The target was 2-iminobutanoate/2-iminopropanoate deaminase.

Target sequence: MHSKKIVSTEKAPKALGPYSVAIQAGCFIYTSGQLGLDPSTNTLAEGGVEAETRQALKNLQAVLEAGSSSLDLVVKTTVFLRDINDFAKMNAVYAEFFPTNCPARSAVQVAALPKNGAVEIEVVALINKD

Starting nanobody, numbered sequentially along the chain: QVQLQESGGGLVQAGGSLRLSCAASGSISSRADMTWYRQAPGKQREWVATMFHSGRISYASSVEGRFTLSRDNAKNTVYLQMNSLKPEDTAVYYCNLFQGGSDYWGQGTQVTVSS

All structures and effects on binding described here were computed, and none was tested experimentally.

## Round 1: Arg31

Changing the nanobody's arginine 31 to glycine, in CDR1, made the modelled interaction stronger. The arginine had rested against the target's Lys11, bringing like charges together. Glycine removed that contact and kept the hydrogen bond to target Lys58, which came from the backbone and needed no side chain. Relief of charge repulsion probably explained the gain, and this variant became the working design.

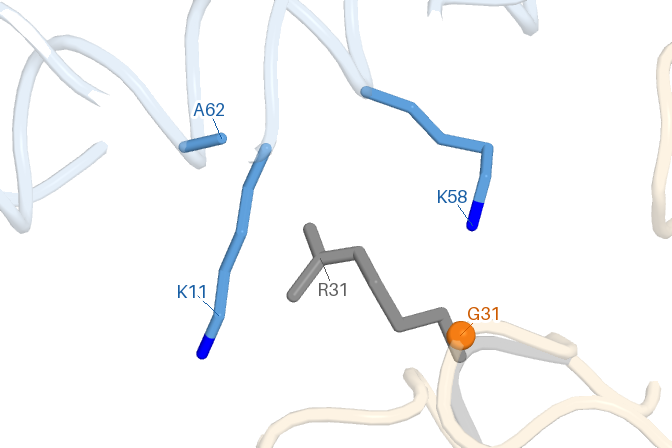
Arginine 31 to glycine near target Lys11 and Lys58, with the old side chain in gray, the new one in orange and target residues in blue. The close-ups each come from a single predicted structure, whose polar contacts are dashed; a bond that most other predictions lack is treated as absent in the text.

## Round 2: Ser54

The substitution of serine 54 to lysine, in CDR2, came out behind the working design in the prediction. Serine had formed a hydrogen bond with Gln61 on a target helix. Lysine exchanged it for a salt bridge with target Glu65, but also placed a positive charge near target Lys11. The new ion pair apparently could not pay for both the lost bond and the repulsion, so serine stayed.

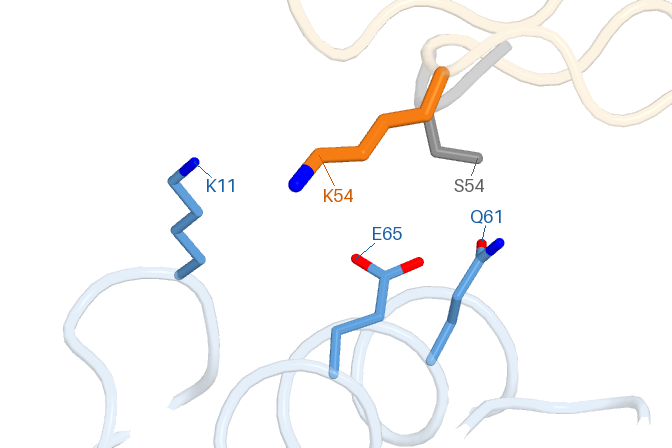
Serine 54 to lysine, with target Lys11, Gln61 and Glu65.

## Round 3: Phe98

With phenylalanine 98 changed to tyrosine, in CDR3, the design ranked far worse. The phenylalanine ring had lain against Ala51, Arg54, Gln55 and Lys58 on a helical face of the target. Long polar side chains such as these have hydrocarbon stems that can support a nonpolar ring. Tyrosine still touched Arg54 and Lys58, but lost Ala51 and met Gln55 through a hydrogen bond. The added hydroxyl may have been hard to accommodate, although these modest changes did not fully explain so large a loss. The substitution was dropped.

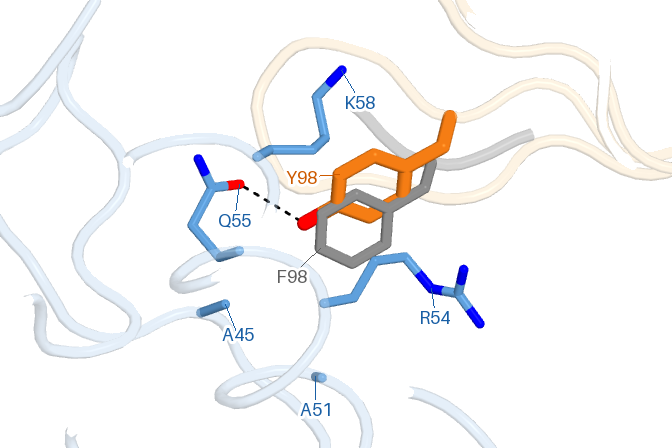
Phenylalanine 98 to tyrosine, with target Ala51, Arg54, Gln55 and Lys58.

## Round 4: Thr50

Taking threonine 50 to alanine, in CDR2, left the nanobody far less likely to bind, by the model. Threonine had made a hydrogen bond to target Glu96, which alanine's methyl side chain could not do. The variant had no reliable placement on the target, so it was unclear whether the loss came from that bond or from removing bulk that helped shape the binding surface. Threonine was retained.

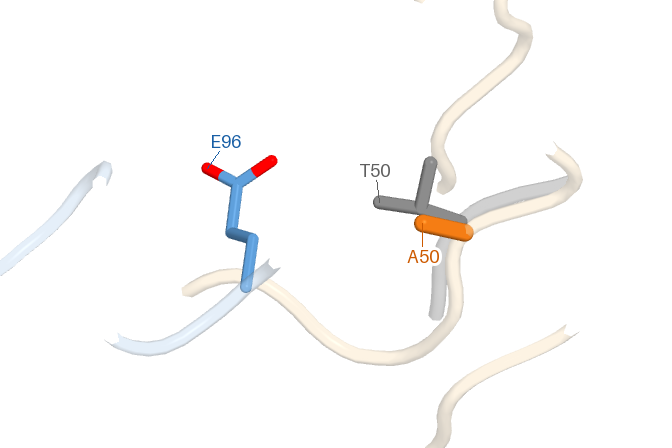
Threonine 50 to alanine, with target Glu96.

## Round 5: Phe98

The substitution of phenylalanine 98 to isoleucine was predicted to diminish binding greatly, and was discarded. No dependable complex emerged from which to read new contacts. Isoleucine is hydrophobic, but it is smaller and branches close to the backbone, so it probably could not cover the stretch from target Ala51 to Lys58 as the flat ring had.

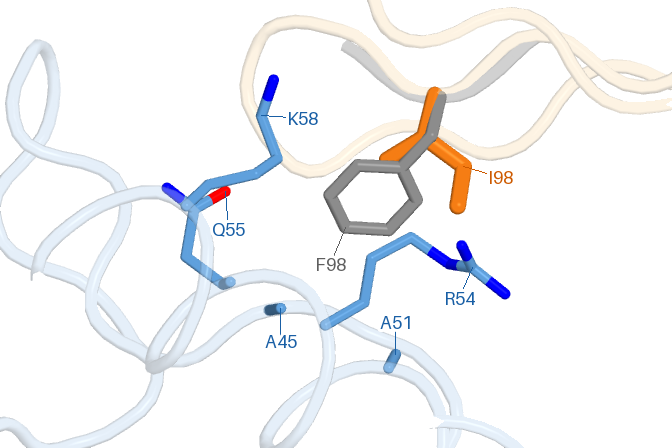
Phenylalanine 98 to isoleucine, laid onto the earlier design's pose, with target Ala51, Arg54, Gln55 and Lys58.

## Round 6: Phe98

Changing phenylalanine 98 to arginine put the design far behind in the prediction. Its position on the target became uncertain. In the ring's place, arginine would have brought a flexible, positive side chain up to target Arg54 and Lys58, plausibly adding repulsion to the loss of nonpolar contact. The working design was unchanged.

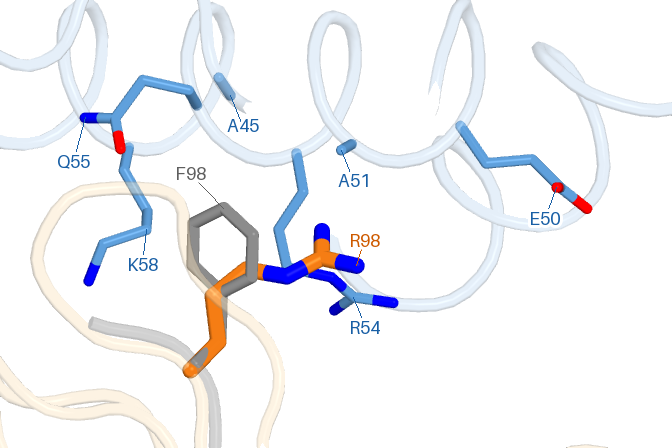
Phenylalanine 98 to arginine, laid onto the earlier design's pose, with target Glu50, Arg54, Gln55 and Lys58.

## Round 7: Phe98

The modelled interaction became much weaker when phenylalanine 98 was changed to glutamine. The model could not settle on a binding arrangement. Glutamine carries no charge, so repulsion could not be the common explanation for the losses at this position. More likely, its polar amide was a poor replacement for a broad nonpolar face against the target helix. It was not kept.

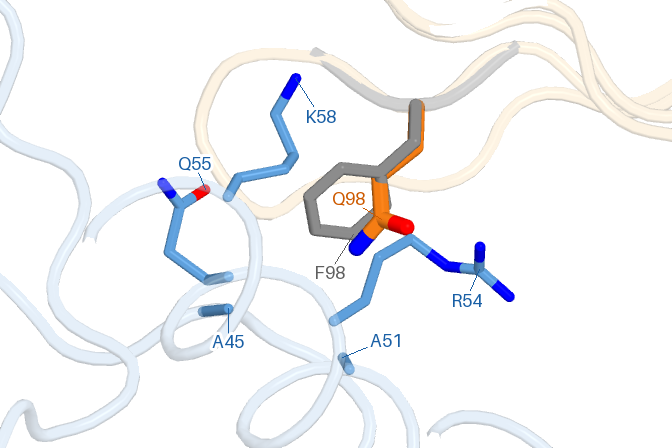
Phenylalanine 98 to glutamine, laid onto the earlier design's pose, with target Ala51, Arg54, Gln55 and Lys58.

## Round 8: Phe98

The substitution of phenylalanine 98 to glutamate ranked far worse than the working design. A negative side chain could in principle have paired with target Arg54 or Lys58, yet no trustworthy bound structure resulted. This suggested that the ring's fit against those residues mattered more than matching the charges at their tips. Phenylalanine remained.

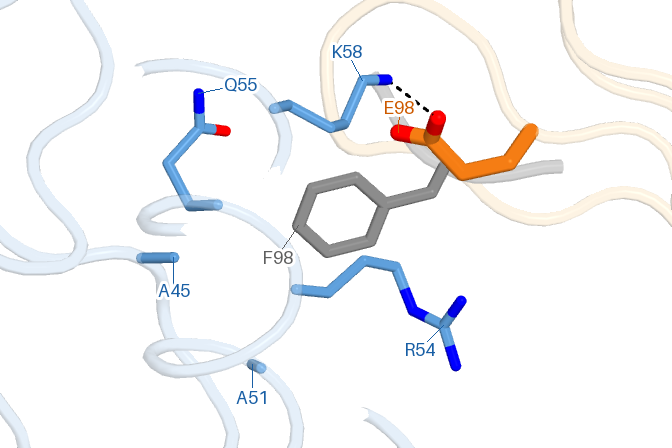
Phenylalanine 98 to glutamate, with target Ala51, Arg54, Gln55 and Lys58.

## Round 9: Ser54

Changing serine 54 to alanine was predicted to diminish binding sharply. It removed only the hydroxyl that had bonded to target Gln61, yet the complex could no longer be modelled with confidence. Lysine had given up the same bond at a smaller cost, perhaps because its salt bridge with target Glu65 partly compensated. Both results pointed to the value of a polar contact here, and serine was kept.

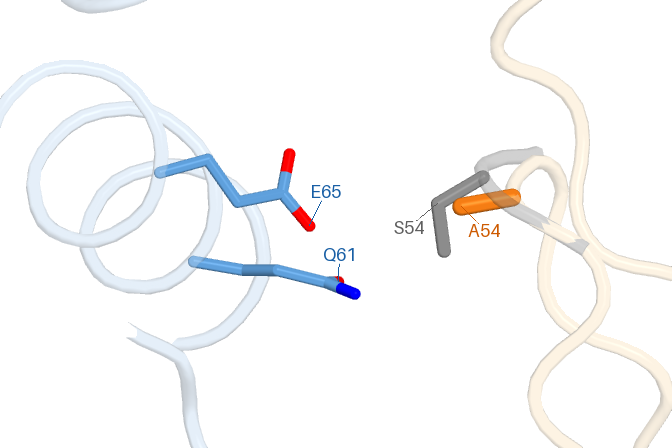
Serine 54 to alanine, with target Gln61 and Glu65.

## Round 10: Phe52

With phenylalanine 52 changed to glutamate, in CDR2, the nanobody was much less likely to bind, by the model. The original ring had sat against target Phe97, an aromatic pairing that can shield both surfaces from water. The variant's contacts could not be established, but a carboxylate, which is costly to strip of water, was probably ill suited to that nonpolar partner. The substitution was set aside.

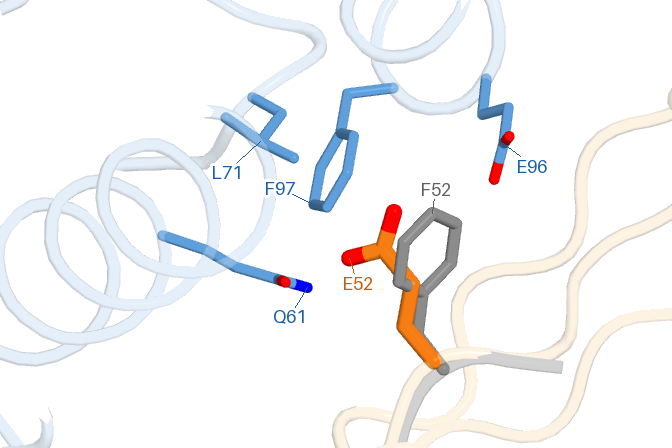
Phenylalanine 52 to glutamate, laid onto the earlier design's pose, with target Leu71, Glu96 and Phe97.

## Round 11: Arg56

The substitution of arginine 56 to lysine, in CDR2, greatly weakened the modelled interaction. Arginine had leaned on target Leu71, formed a salt bridge with Asp72 and donated a hydrogen bond to the backbone of Phe97. Lysine preserved the charge but gave no well-defined complex. Its single amino group probably could not reproduce the reach and bonding geometry of arginine's broad guanidinium group, so arginine stayed.

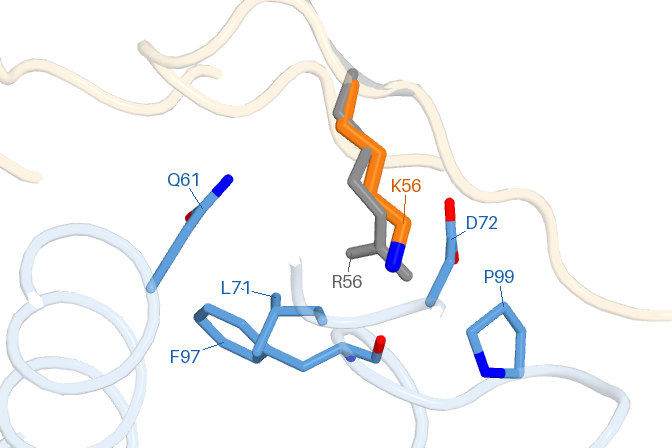
Arginine 56 to lysine, laid onto the earlier design's pose, with target Leu71, Asp72 and Phe97.

## Round 12: Ser102

Changing serine 102 to arginine, in CDR3, was predicted to boost binding. Serine had only grazed Glu46, on a target loop. The longer arginine lay against that glutamate and formed a salt bridge with it. The gain probably came from turning a marginal contact into a complementary one without giving up an established bond. Arg102 joined Gly31 in the working design.

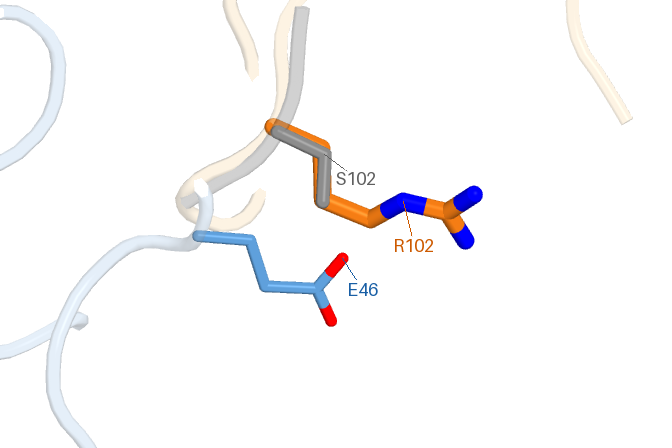
Serine 102 to arginine, with target Glu46.

## Round 13: Phe98

The substitution of phenylalanine 98 to leucine came out far behind the updated working design in the prediction. The model found no convincing way to seat it on the target. Leucine is nonpolar and lacks isoleucine's branch next to the backbone, so that branch could not account for both losses. The target surface around Arg54, Gln55 and Lys58 seemed to require the size and flatness of the phenyl ring, which was retained.

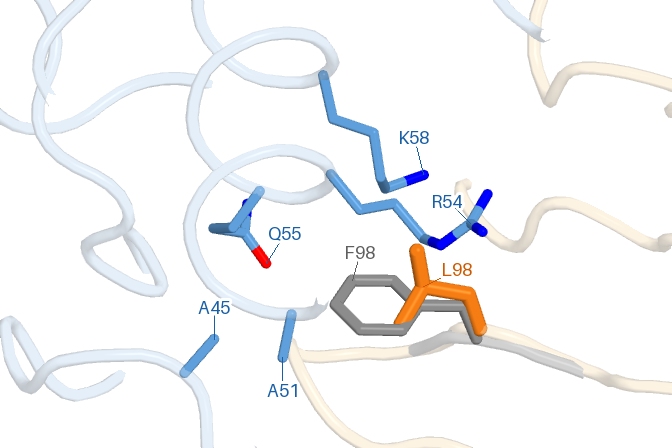
Phenylalanine 98 to leucine, laid onto the earlier design's pose, with target Ala51, Arg54, Gln55 and Lys58.

## Round 14: Gly101

When glycine 101 was changed to leucine, in CDR3, the design ranked far worse. Glycine had formed a backbone-to-backbone hydrogen bond with target Glu46, and the variant's binding geometry was unresolved. Glycine permits close approach and backbone angles that other residues adopt with difficulty, so leucine may have crowded the target or reshaped CDR3. It was not carried forward.

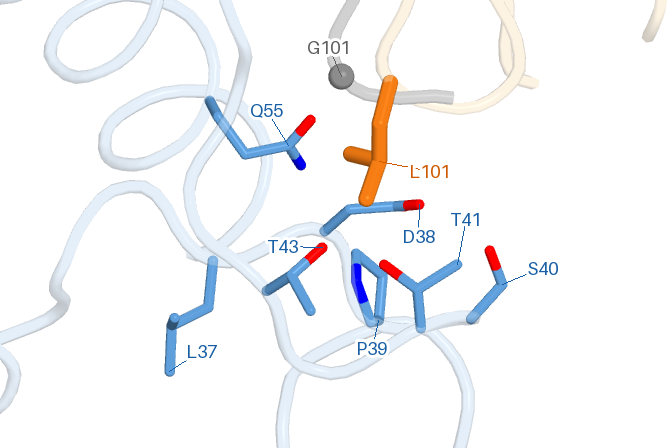
Glycine 101 to leucine, laid onto the earlier design's pose, with target Leu37, Asp38, Pro39 and Gln55.

## Round 15: Ser58

Changing serine 58 to threonine, in CDR2, strengthened the modelled interaction. Like serine, threonine hydrogen-bonded to the backbone of target Glu96 and touched target Pro99. Its extra methyl group may have improved the fit or steadied the hydroxyl, but the contacts did not show why it gained. The nanobody's Thr50 also lost its hydrogen bond to Glu96, which suggested that this bond alone had not explained the large loss with alanine 50. Thr58 entered the working design.

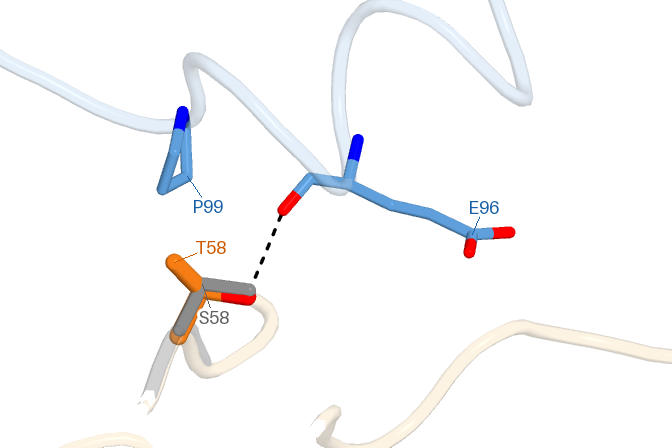
Serine 58 to threonine, with target Glu96 and Pro99.

## The resulting design

The best design combined arginine 31 to glycine, serine 102 to arginine and serine 58 to threonine. It ranked far better than the starting nanobody, and its interface was predicted with confidence.

Final sequence: QVQLQESGGGLVQAGGSLRLSCAASGSISSGADMTWYRQAPGKQREWVATMFHSGRITYASSVEGRFTLSRDNAKNTVYLQMNSLKPEDTAVYYCNLFQGGRDYWGQGTQVTVSS

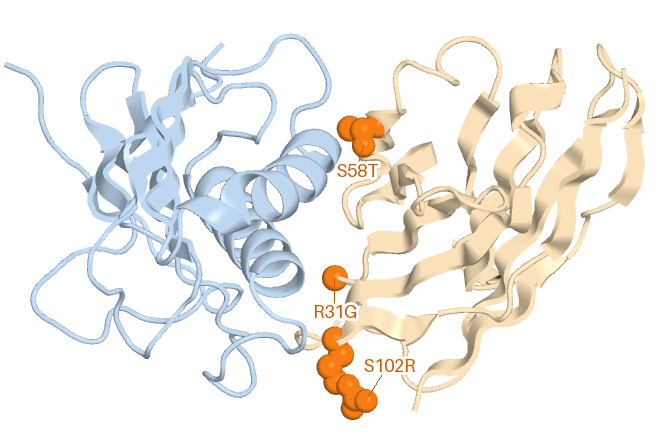
The final complex, with the target in pale blue, the nanobody in pale orange and the side chains that differ from the start as orange spheres.

The predictions favored a nanobody with phenylalanine at 98, against target Arg54, Gln55 and Lys58, and at 52, against target Phe97. Around these rings they favored specific polar partners: Ser54 for target Gln61, Arg56 for target Asp72 and the Phe97 backbone, Thr58 for the target's Glu96 backbone, and Arg102 for target Glu46. Threonine was preferred to alanine at 50, and glycine suited 31 and 101, where the backbone did the bonding. The nanobody's Asp33 paired with target Lys58, its Tyr37 bonded to Arg54 and Glu96, and its Trp47 lay against Glu96 and Pro99, although these positions were never varied.

The predictions disfavored positive charge near target Lys11, a carboxylate at 52, leucine's bulk at 101, and removal of the hydroxyl at 54. Even conservative substitutions, such as tyrosine at 98 or lysine at 56, were predicted to be very costly, suggesting that these sites needed a particular shape as well as the appropriate polarity or charge.